User: This site mixes charged side chains with a phenylalanine and prolines on an exposed loop, flanked by largely polar helices. How does a binder cover the greasy parts while satisfying the polar ones? The target is a pyrin domain-containing protein from Euacanthomorphacea, and the binder is a 93-residue minibinder.

Target sequence: MSNSTREELLLRALKDLGDNELKEFKWYLQKSDVLERFPIIPKSRLDKADRPDTVDQMLQTYCENVLEVTKKVLRKLDRNDLVQILIDPNAEPEAGKSWND

Starting binder: PSLAEQYQILFDKMEALYDKIEADGEMSDADFAQFQEYVNEIYEFNQALKKIPDKGSPEYLAAFKMKKRTASIKQAIQNLGRANMAAKAAANQ

Model: It starts by laying its second and third helices against the target's loop from Glu36 to Pro42 and the stretch from Gln57 to Glu68. All structures here are computed, and each verdict on binding is a prediction from a modelled interface, not a measurement.

User: What happens on changing the binder's asparagine 79 to glutamate?

Model: The change is predicted to be tolerated. Neither side chain makes steady contact with the target from this spot on helix 3, so the new charge has little to act on. The starting binder remains the working design.

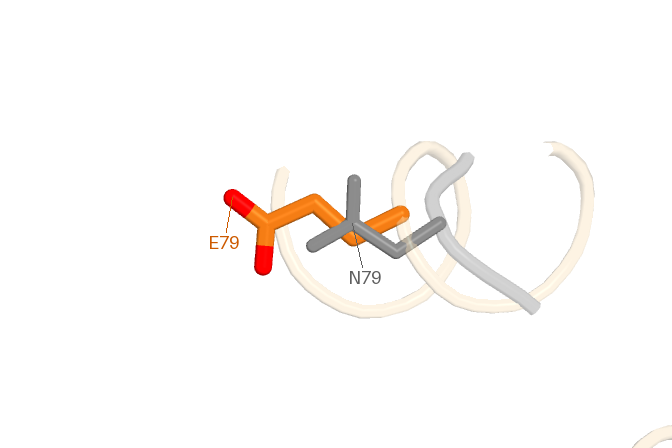
Asparagine 79 to glutamate, with the old side chain gray and the new one orange; target residues, blue in these close-ups, are too distant to appear here. Only one of the repeated predictions is pictured each time, with dashes for its possible hydrogen bonds; the text follows the consensus of the predictions, so the two can differ.

User: And its neighbor, glutamine 78 to lysine?

Model: The modelled interface deteriorates sharply. Gln78 lies against the target's Phe38 and hydrogen bonds to the backbone of Arg37, whereas the mutant has no reliable placement. A positive charge may be hard to accommodate against that ring.

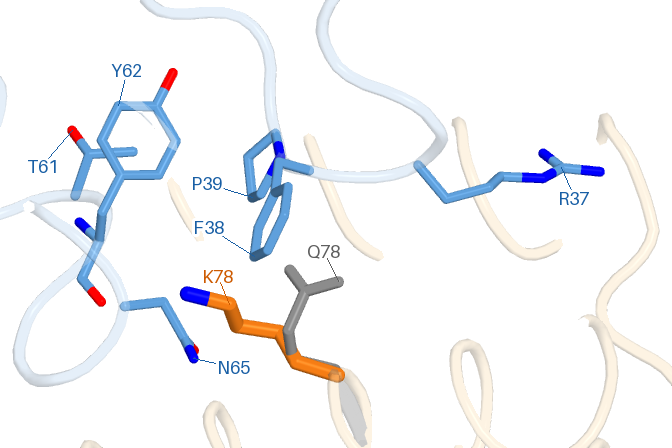
Glutamine 78 to lysine, overlaid on the earlier pose near target Arg37, Phe38 and Pro39.

User: What about lysine 50 to asparagine, on helix 2?

Model: This is predicted to be very damaging, leaving no dependable binding arrangement. Lys50 only grazes the target's Gln60, so its contacts do not explain the loss.

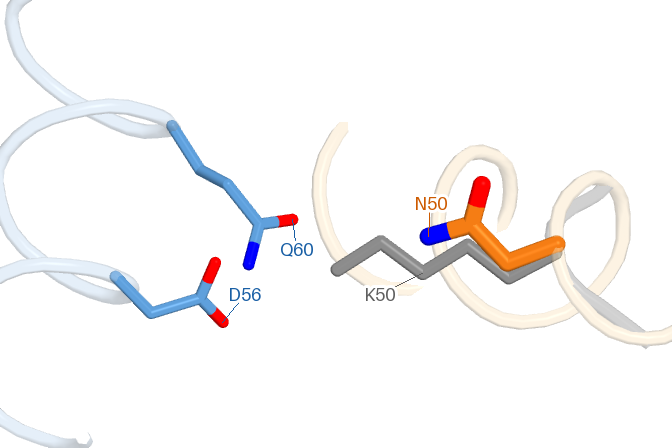
Lysine 50 to asparagine, overlaid on the earlier pose near target Asp56 and Gln60.

User: Suppose aspartate 29 goes to glutamine, and glutamine 78 to tyrosine?

Model: The modelled interface deteriorates severely, and the binder's position becomes uncertain. Neutralizing Asp29 removes its salt bridge with the target's Arg37, while tyrosine may be too bulky beside Phe38. Either could be responsible.

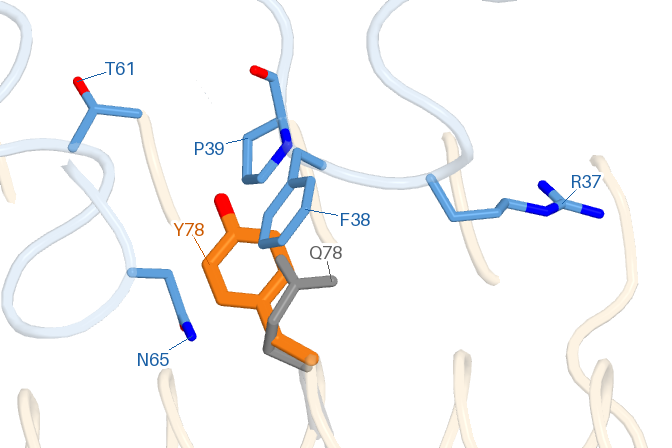
Glutamine 78 to tyrosine, overlaid on the earlier pose near target Arg37, Phe38 and Pro39.

User: How does glutamine 78 to isoleucine fare?

Model: It is predicted to be advantageous, and this mutant becomes the working design. Isoleucine gives up the hydrogen bond to the target's Arg37 backbone but rests on Pro39 as well as Phe38. The binder's Met85 also loses touch with Arg37. A compact hydrocarbon probably suits this greasy patch better than an amide or a charge.

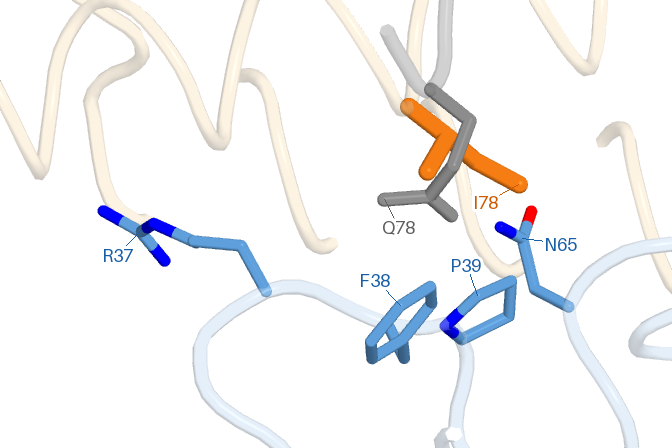
Glutamine 78 to isoleucine, with target Arg37, Phe38, Pro39 and Asn65.

User: From there, phenylalanine 32 to alanine with lysine 74 to valine?

Model: The pair is predicted to be highly damaging. On helix 2, Phe32 covers the target's Arg37 and Phe38, while alanine scarcely reaches Arg37. On helix 3, valine cannot reproduce Lys74's hydrogen bonds to the target backbone at Gln60 and Thr61. The binder's Asn40 also loses its bond to Arg45, and new contacts from binder Phe11 and Glu15 to target Trp99 do not compensate.

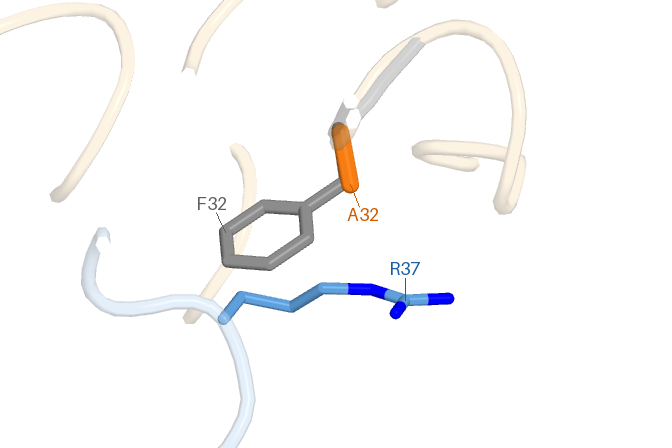
Phenylalanine 32 to alanine near target Arg37, with the old binder overlaid on the new pose.

User: Next, tyrosine 43 to glutamate with methionine 85 to arginine?

Model: The modelled interface deteriorates greatly, with no convincing placement. Tyr43, on helix 2, lies across the target's Arg45, Gln57 and Gln60 and hydrogen bonds to Gln57; Met85, on helix 3, leans on Glu36. Both new charges look complementary on paper, but they may be poor substitutes for nonpolar surface.

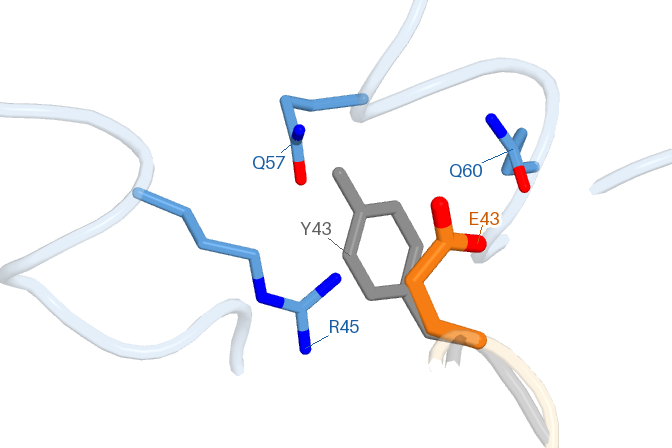
Tyrosine 43 to glutamate, overlaid on the earlier pose near target Arg45, Gln57 and Gln60.

User: And phenylalanine 32 to glutamate with tyrosine 43 to arginine?

Model: This too is predicted to be very damaging, and no trustworthy complex emerges. The rings covering the target's Arg37–Phe38 and Arg45 regions vanish together, and the new arginine could repel Arg45. Their shares of the loss cannot be separated.

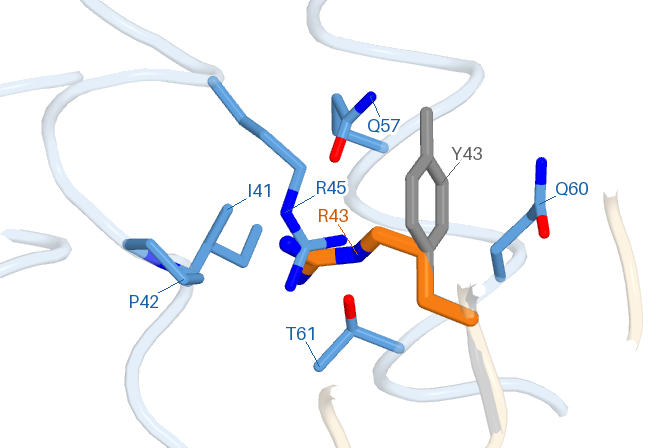
Tyrosine 43 to arginine, overlaid on the earlier pose near target Arg45, Gln57 and Gln60.

User: What of phenylalanine 32 to tyrosine with arginine 82 to methionine?

Model: The modelled interface deteriorates. Tyrosine keeps the ring's contacts and adds a hydrogen bond to the target's Phe38 backbone. Methionine, on helix 3, still touches Phe38 but lacks Arg82's salt bridge to Glu68 and hydrogen bond to the Glu36 backbone. Those losses plausibly outweigh the gain, even though Arg82 sits near the target's like-charged Lys72.

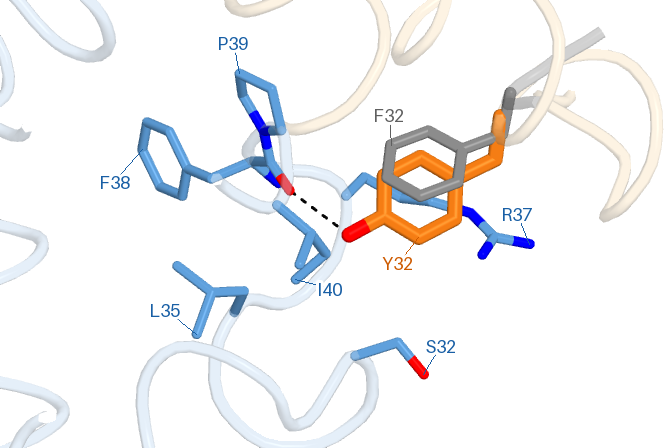
Phenylalanine 32 to tyrosine, with target Leu35, Arg37, Phe38 and Pro39.

User: How about asparagine 40 to serine alone?

Model: A large deterioration of the modelled interface follows, with no settled position for the binder. From helix 2, Asn40 rests on the target's Pro42 and hydrogen bonds to Arg45. Serine is also polar, but probably too short to do both jobs.

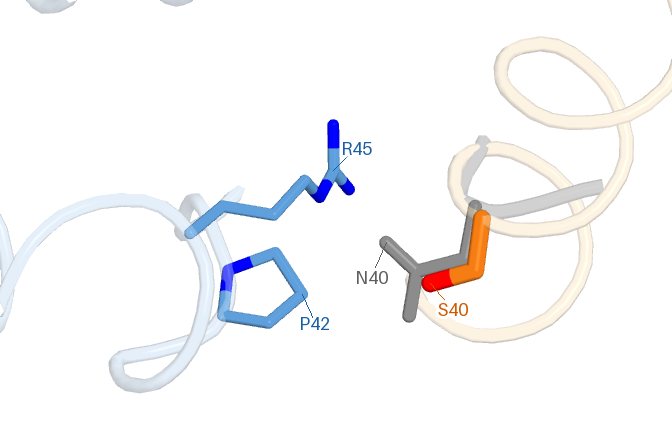
Asparagine 40 to serine, overlaid on the earlier pose near target Pro42 and Arg45.

User: And just before it, valine 39 to alanine?

Model: That is predicted to be tolerated, though it is not carried forward. Valine's contact with the target's Pro39 disappears, while the binder's Met27 settles against Arg37. The valine contact appears dispensable, perhaps because binder Phe35 and Ile78 also cover that proline.

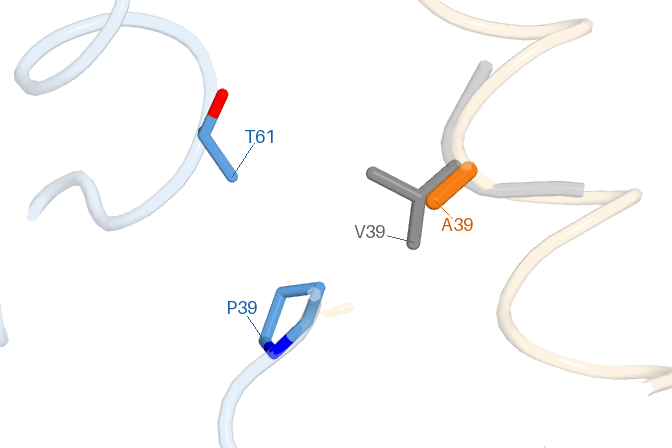
Valine 39 to alanine, with target Pro39 and Thr61.

User: What does tyrosine 43 to leucine with asparagine 46 to valine do?

Model: It is predicted to be severely damaging, and the binder cannot be placed with confidence. The ring over the target's Arg45, Gln57 and Gln60 is gone, as is Asn46, a helix 2 residue that only brushes Gln60. This mutant alone cannot say which matters.

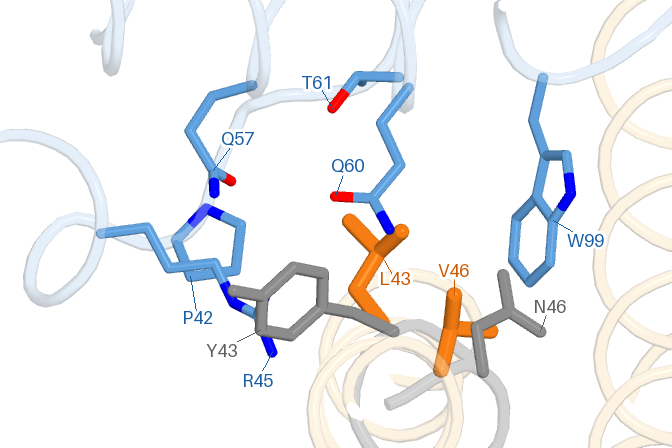
Tyrosine 43 to leucine and asparagine 46 to valine, with target Arg45, Gln57, Gln60 and Trp99.

User: And tyrosine 43 to leucine with glutamine 47 to valine?

Model: This combination is predicted to be tolerated; the working design stays as it is. Leucine keeps the target's Arg45 and Gln60 but loses Gln57, and position 47 trades a faint contact with Gln60 for one with Arg45. The binder's Asn46 now hydrogen bonds to Gln60, which suggests why replacing it alongside leucine is costly. Asn40's bond to Arg45 lapses, so that bond alone may not explain the serine result.

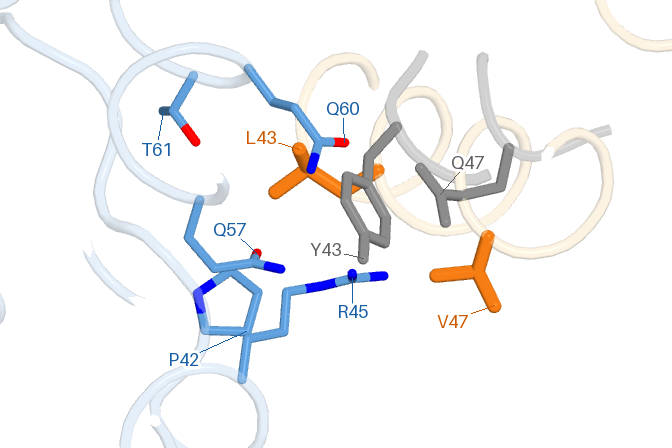
Tyrosine 43 to leucine and glutamine 47 to valine, with target Arg45, Gln57 and Gln60.

User: Now phenylalanine 32 to valine with methionine 85 to phenylalanine?

Model: The modelled interface deteriorates markedly. Valine reaches the target's Arg37 but not Phe38, and the binder's Asp29 loses its salt bridge to Arg37. Phe85 touches both Glu36 and Arg37, yet a ring there apparently cannot stand in for one at 32.

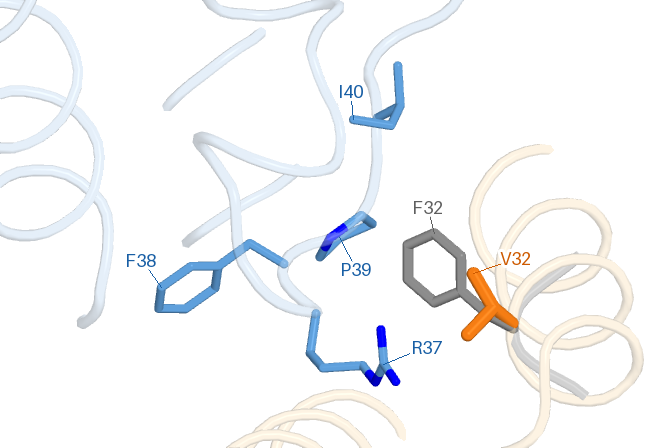
Phenylalanine 32 to valine, with target Arg37, Phe38, Pro39 and Ile40.

User: What about valine 39 to tryptophan with asparagine 46 to threonine?

Model: Together they are predicted to be strongly damaging. Tryptophan extends beyond the target's Pro39 to Ile41, Pro42, Arg45 and Thr61, while the binder's Asn40 loses its bond to Arg45. Binder Arg82 gains a salt bridge to Glu36, to no avail. The large ring may crowd the site, though threonine, still only skimming Gln60, could contribute.

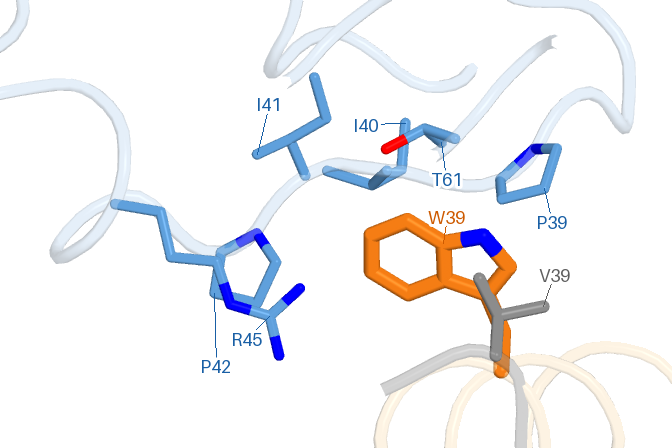
Valine 39 to tryptophan, with target Pro39, Ile41, Pro42, Arg45 and Thr61.

User: And tyrosine 43 to tryptophan with arginine 82 to lysine?

Model: Here the modelled interface deteriorates. Tryptophan lies on the target's Arg45 and Gln60 but misses Gln57. Lysine preserves the Phe38 contact and Glu68 salt bridge, but not the bond to the Glu36 backbone. Arginine's broader hydrogen-bonding group may matter beyond its charge, although tryptophan could equally be responsible.

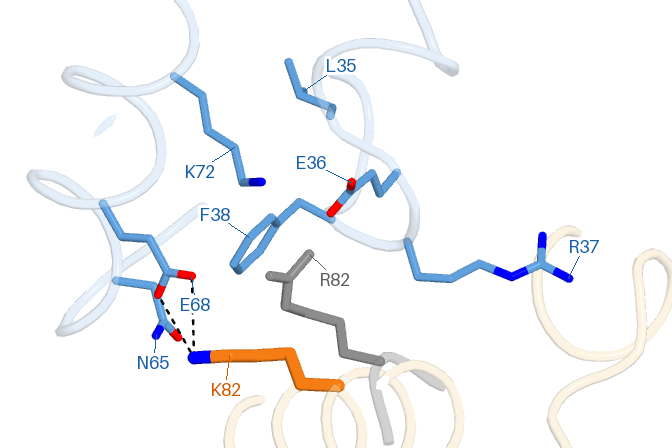
Arginine 82 to lysine, with target Glu36, Phe38, Glu68 and Lys72.

User: How do arginine 82 to methionine and methionine 85 to glutamine fare?

Model: They are predicted to be damaging. Met82 again keeps only the target's Phe38, giving up the polar links to Glu68 and Glu36, while position 85 shifts from Glu36 to Arg37. The repeated pattern points toward the missing arginine without isolating it.

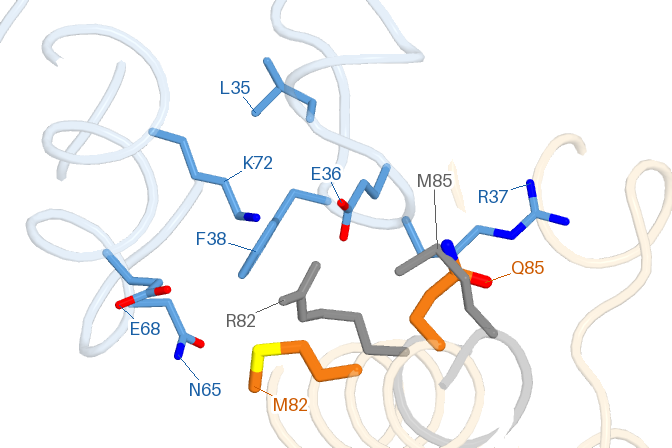
Arginine 82 to methionine and methionine 85 to glutamine, with target Glu36, Arg37, Phe38 and Glu68.

User: What about glutamine 8 to glutamate with tyrosine 43 to phenylalanine?

Model: The modelled interface improves, and both changes enter the working design. Phenylalanine still spans the target's Arg45, Gln57 and Gln60 without the hydrogen bond to Gln57, and the binder's Met27 now rests on Arg37. The ring seems more useful than its hydroxyl. Position 8, on helix 1, makes no steady target contact either way, but its new charge could still contribute.

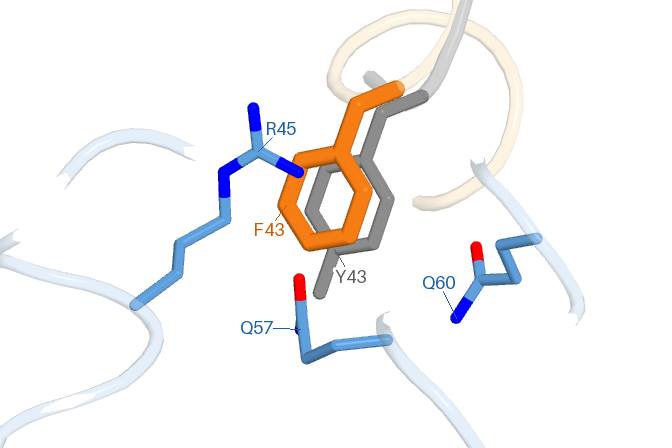
Tyrosine 43 to phenylalanine, with target Arg45, Gln57 and Gln60.

User: And glutamine 75 to asparagine with arginine 82 to methionine?

Model: This mutant is predicted to be damaging. On helix 3, the shorter amide leaves the target's Glu64 and its hydrogen bond with Asn65, touching Cys63 instead. Met82 once more lacks arginine's polar links. The binder's Phe43 shifts from Gln57 toward Ile41, Pro42 and Thr61, and Asn40 releases Arg45, suggesting a wider rearrangement.

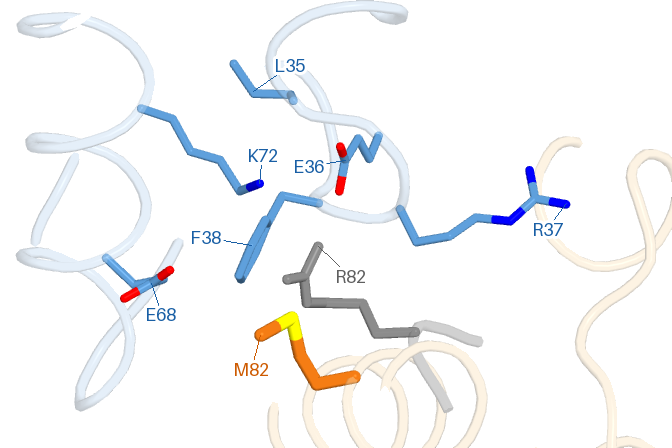
Arginine 82 to methionine, with target Glu36, Phe38, Glu68 and Lys72.

User: Which design comes out best, and what does this target want?

Model: The best carries glutamine 8 to glutamate, tyrosine 43 to phenylalanine and glutamine 78 to isoleucine. Its modelled interface is confident and greatly improved over the start.

Final binder: PSLAEQYEILFDKMEALYDKIEADGEMSDADFAQFQEYVNEIFEFNQALKKIPDKGSPEYLAAFKMKKRTASIKQAIINLGRANMAAKAAANQ

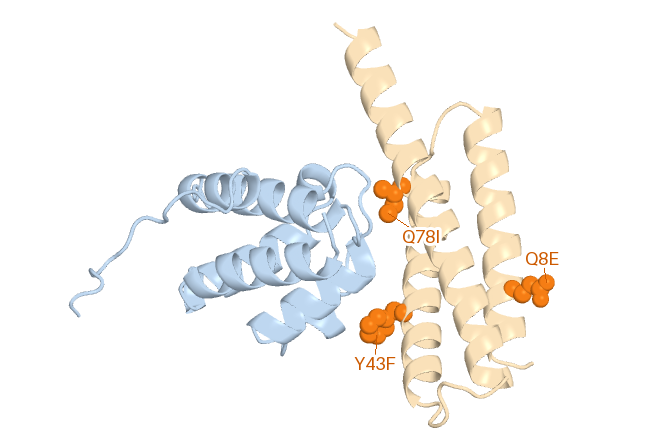
The final complex, with the target pale blue, the binder pale orange and side chains that differ from the start as orange spheres.

The predictions favor well-fitted nonpolar side chains at the core: isoleucine at binder position 78 against the target's Phe38 and Pro39, an aromatic ring at 32 over Arg37 and Phe38, and phenylalanine at 43 across Arg45, Gln57 and Gln60.

Around these, they favor keeping Asn40 beside the target's Pro42 and Arg45, and Arg82 linking Glu68 to the Glu36 backbone. Lys50 is also worth keeping, for reasons its contacts do not reveal. Asp29, Lys74 and Gln75 provide polar links to the target's Arg37, Gln60–Thr61 backbone and Asn65, respectively, though their support comes only from paired changes.

Binder position 79 accepts glutamate and 39 accepts alanine. The predictions disfavor lysine at 78 and serine at 40 and, less certainly, charges at 32 or 43, small residues at 32, and bulky rings at 39 or 78. Fit appears to matter more here than simply touching more of the target.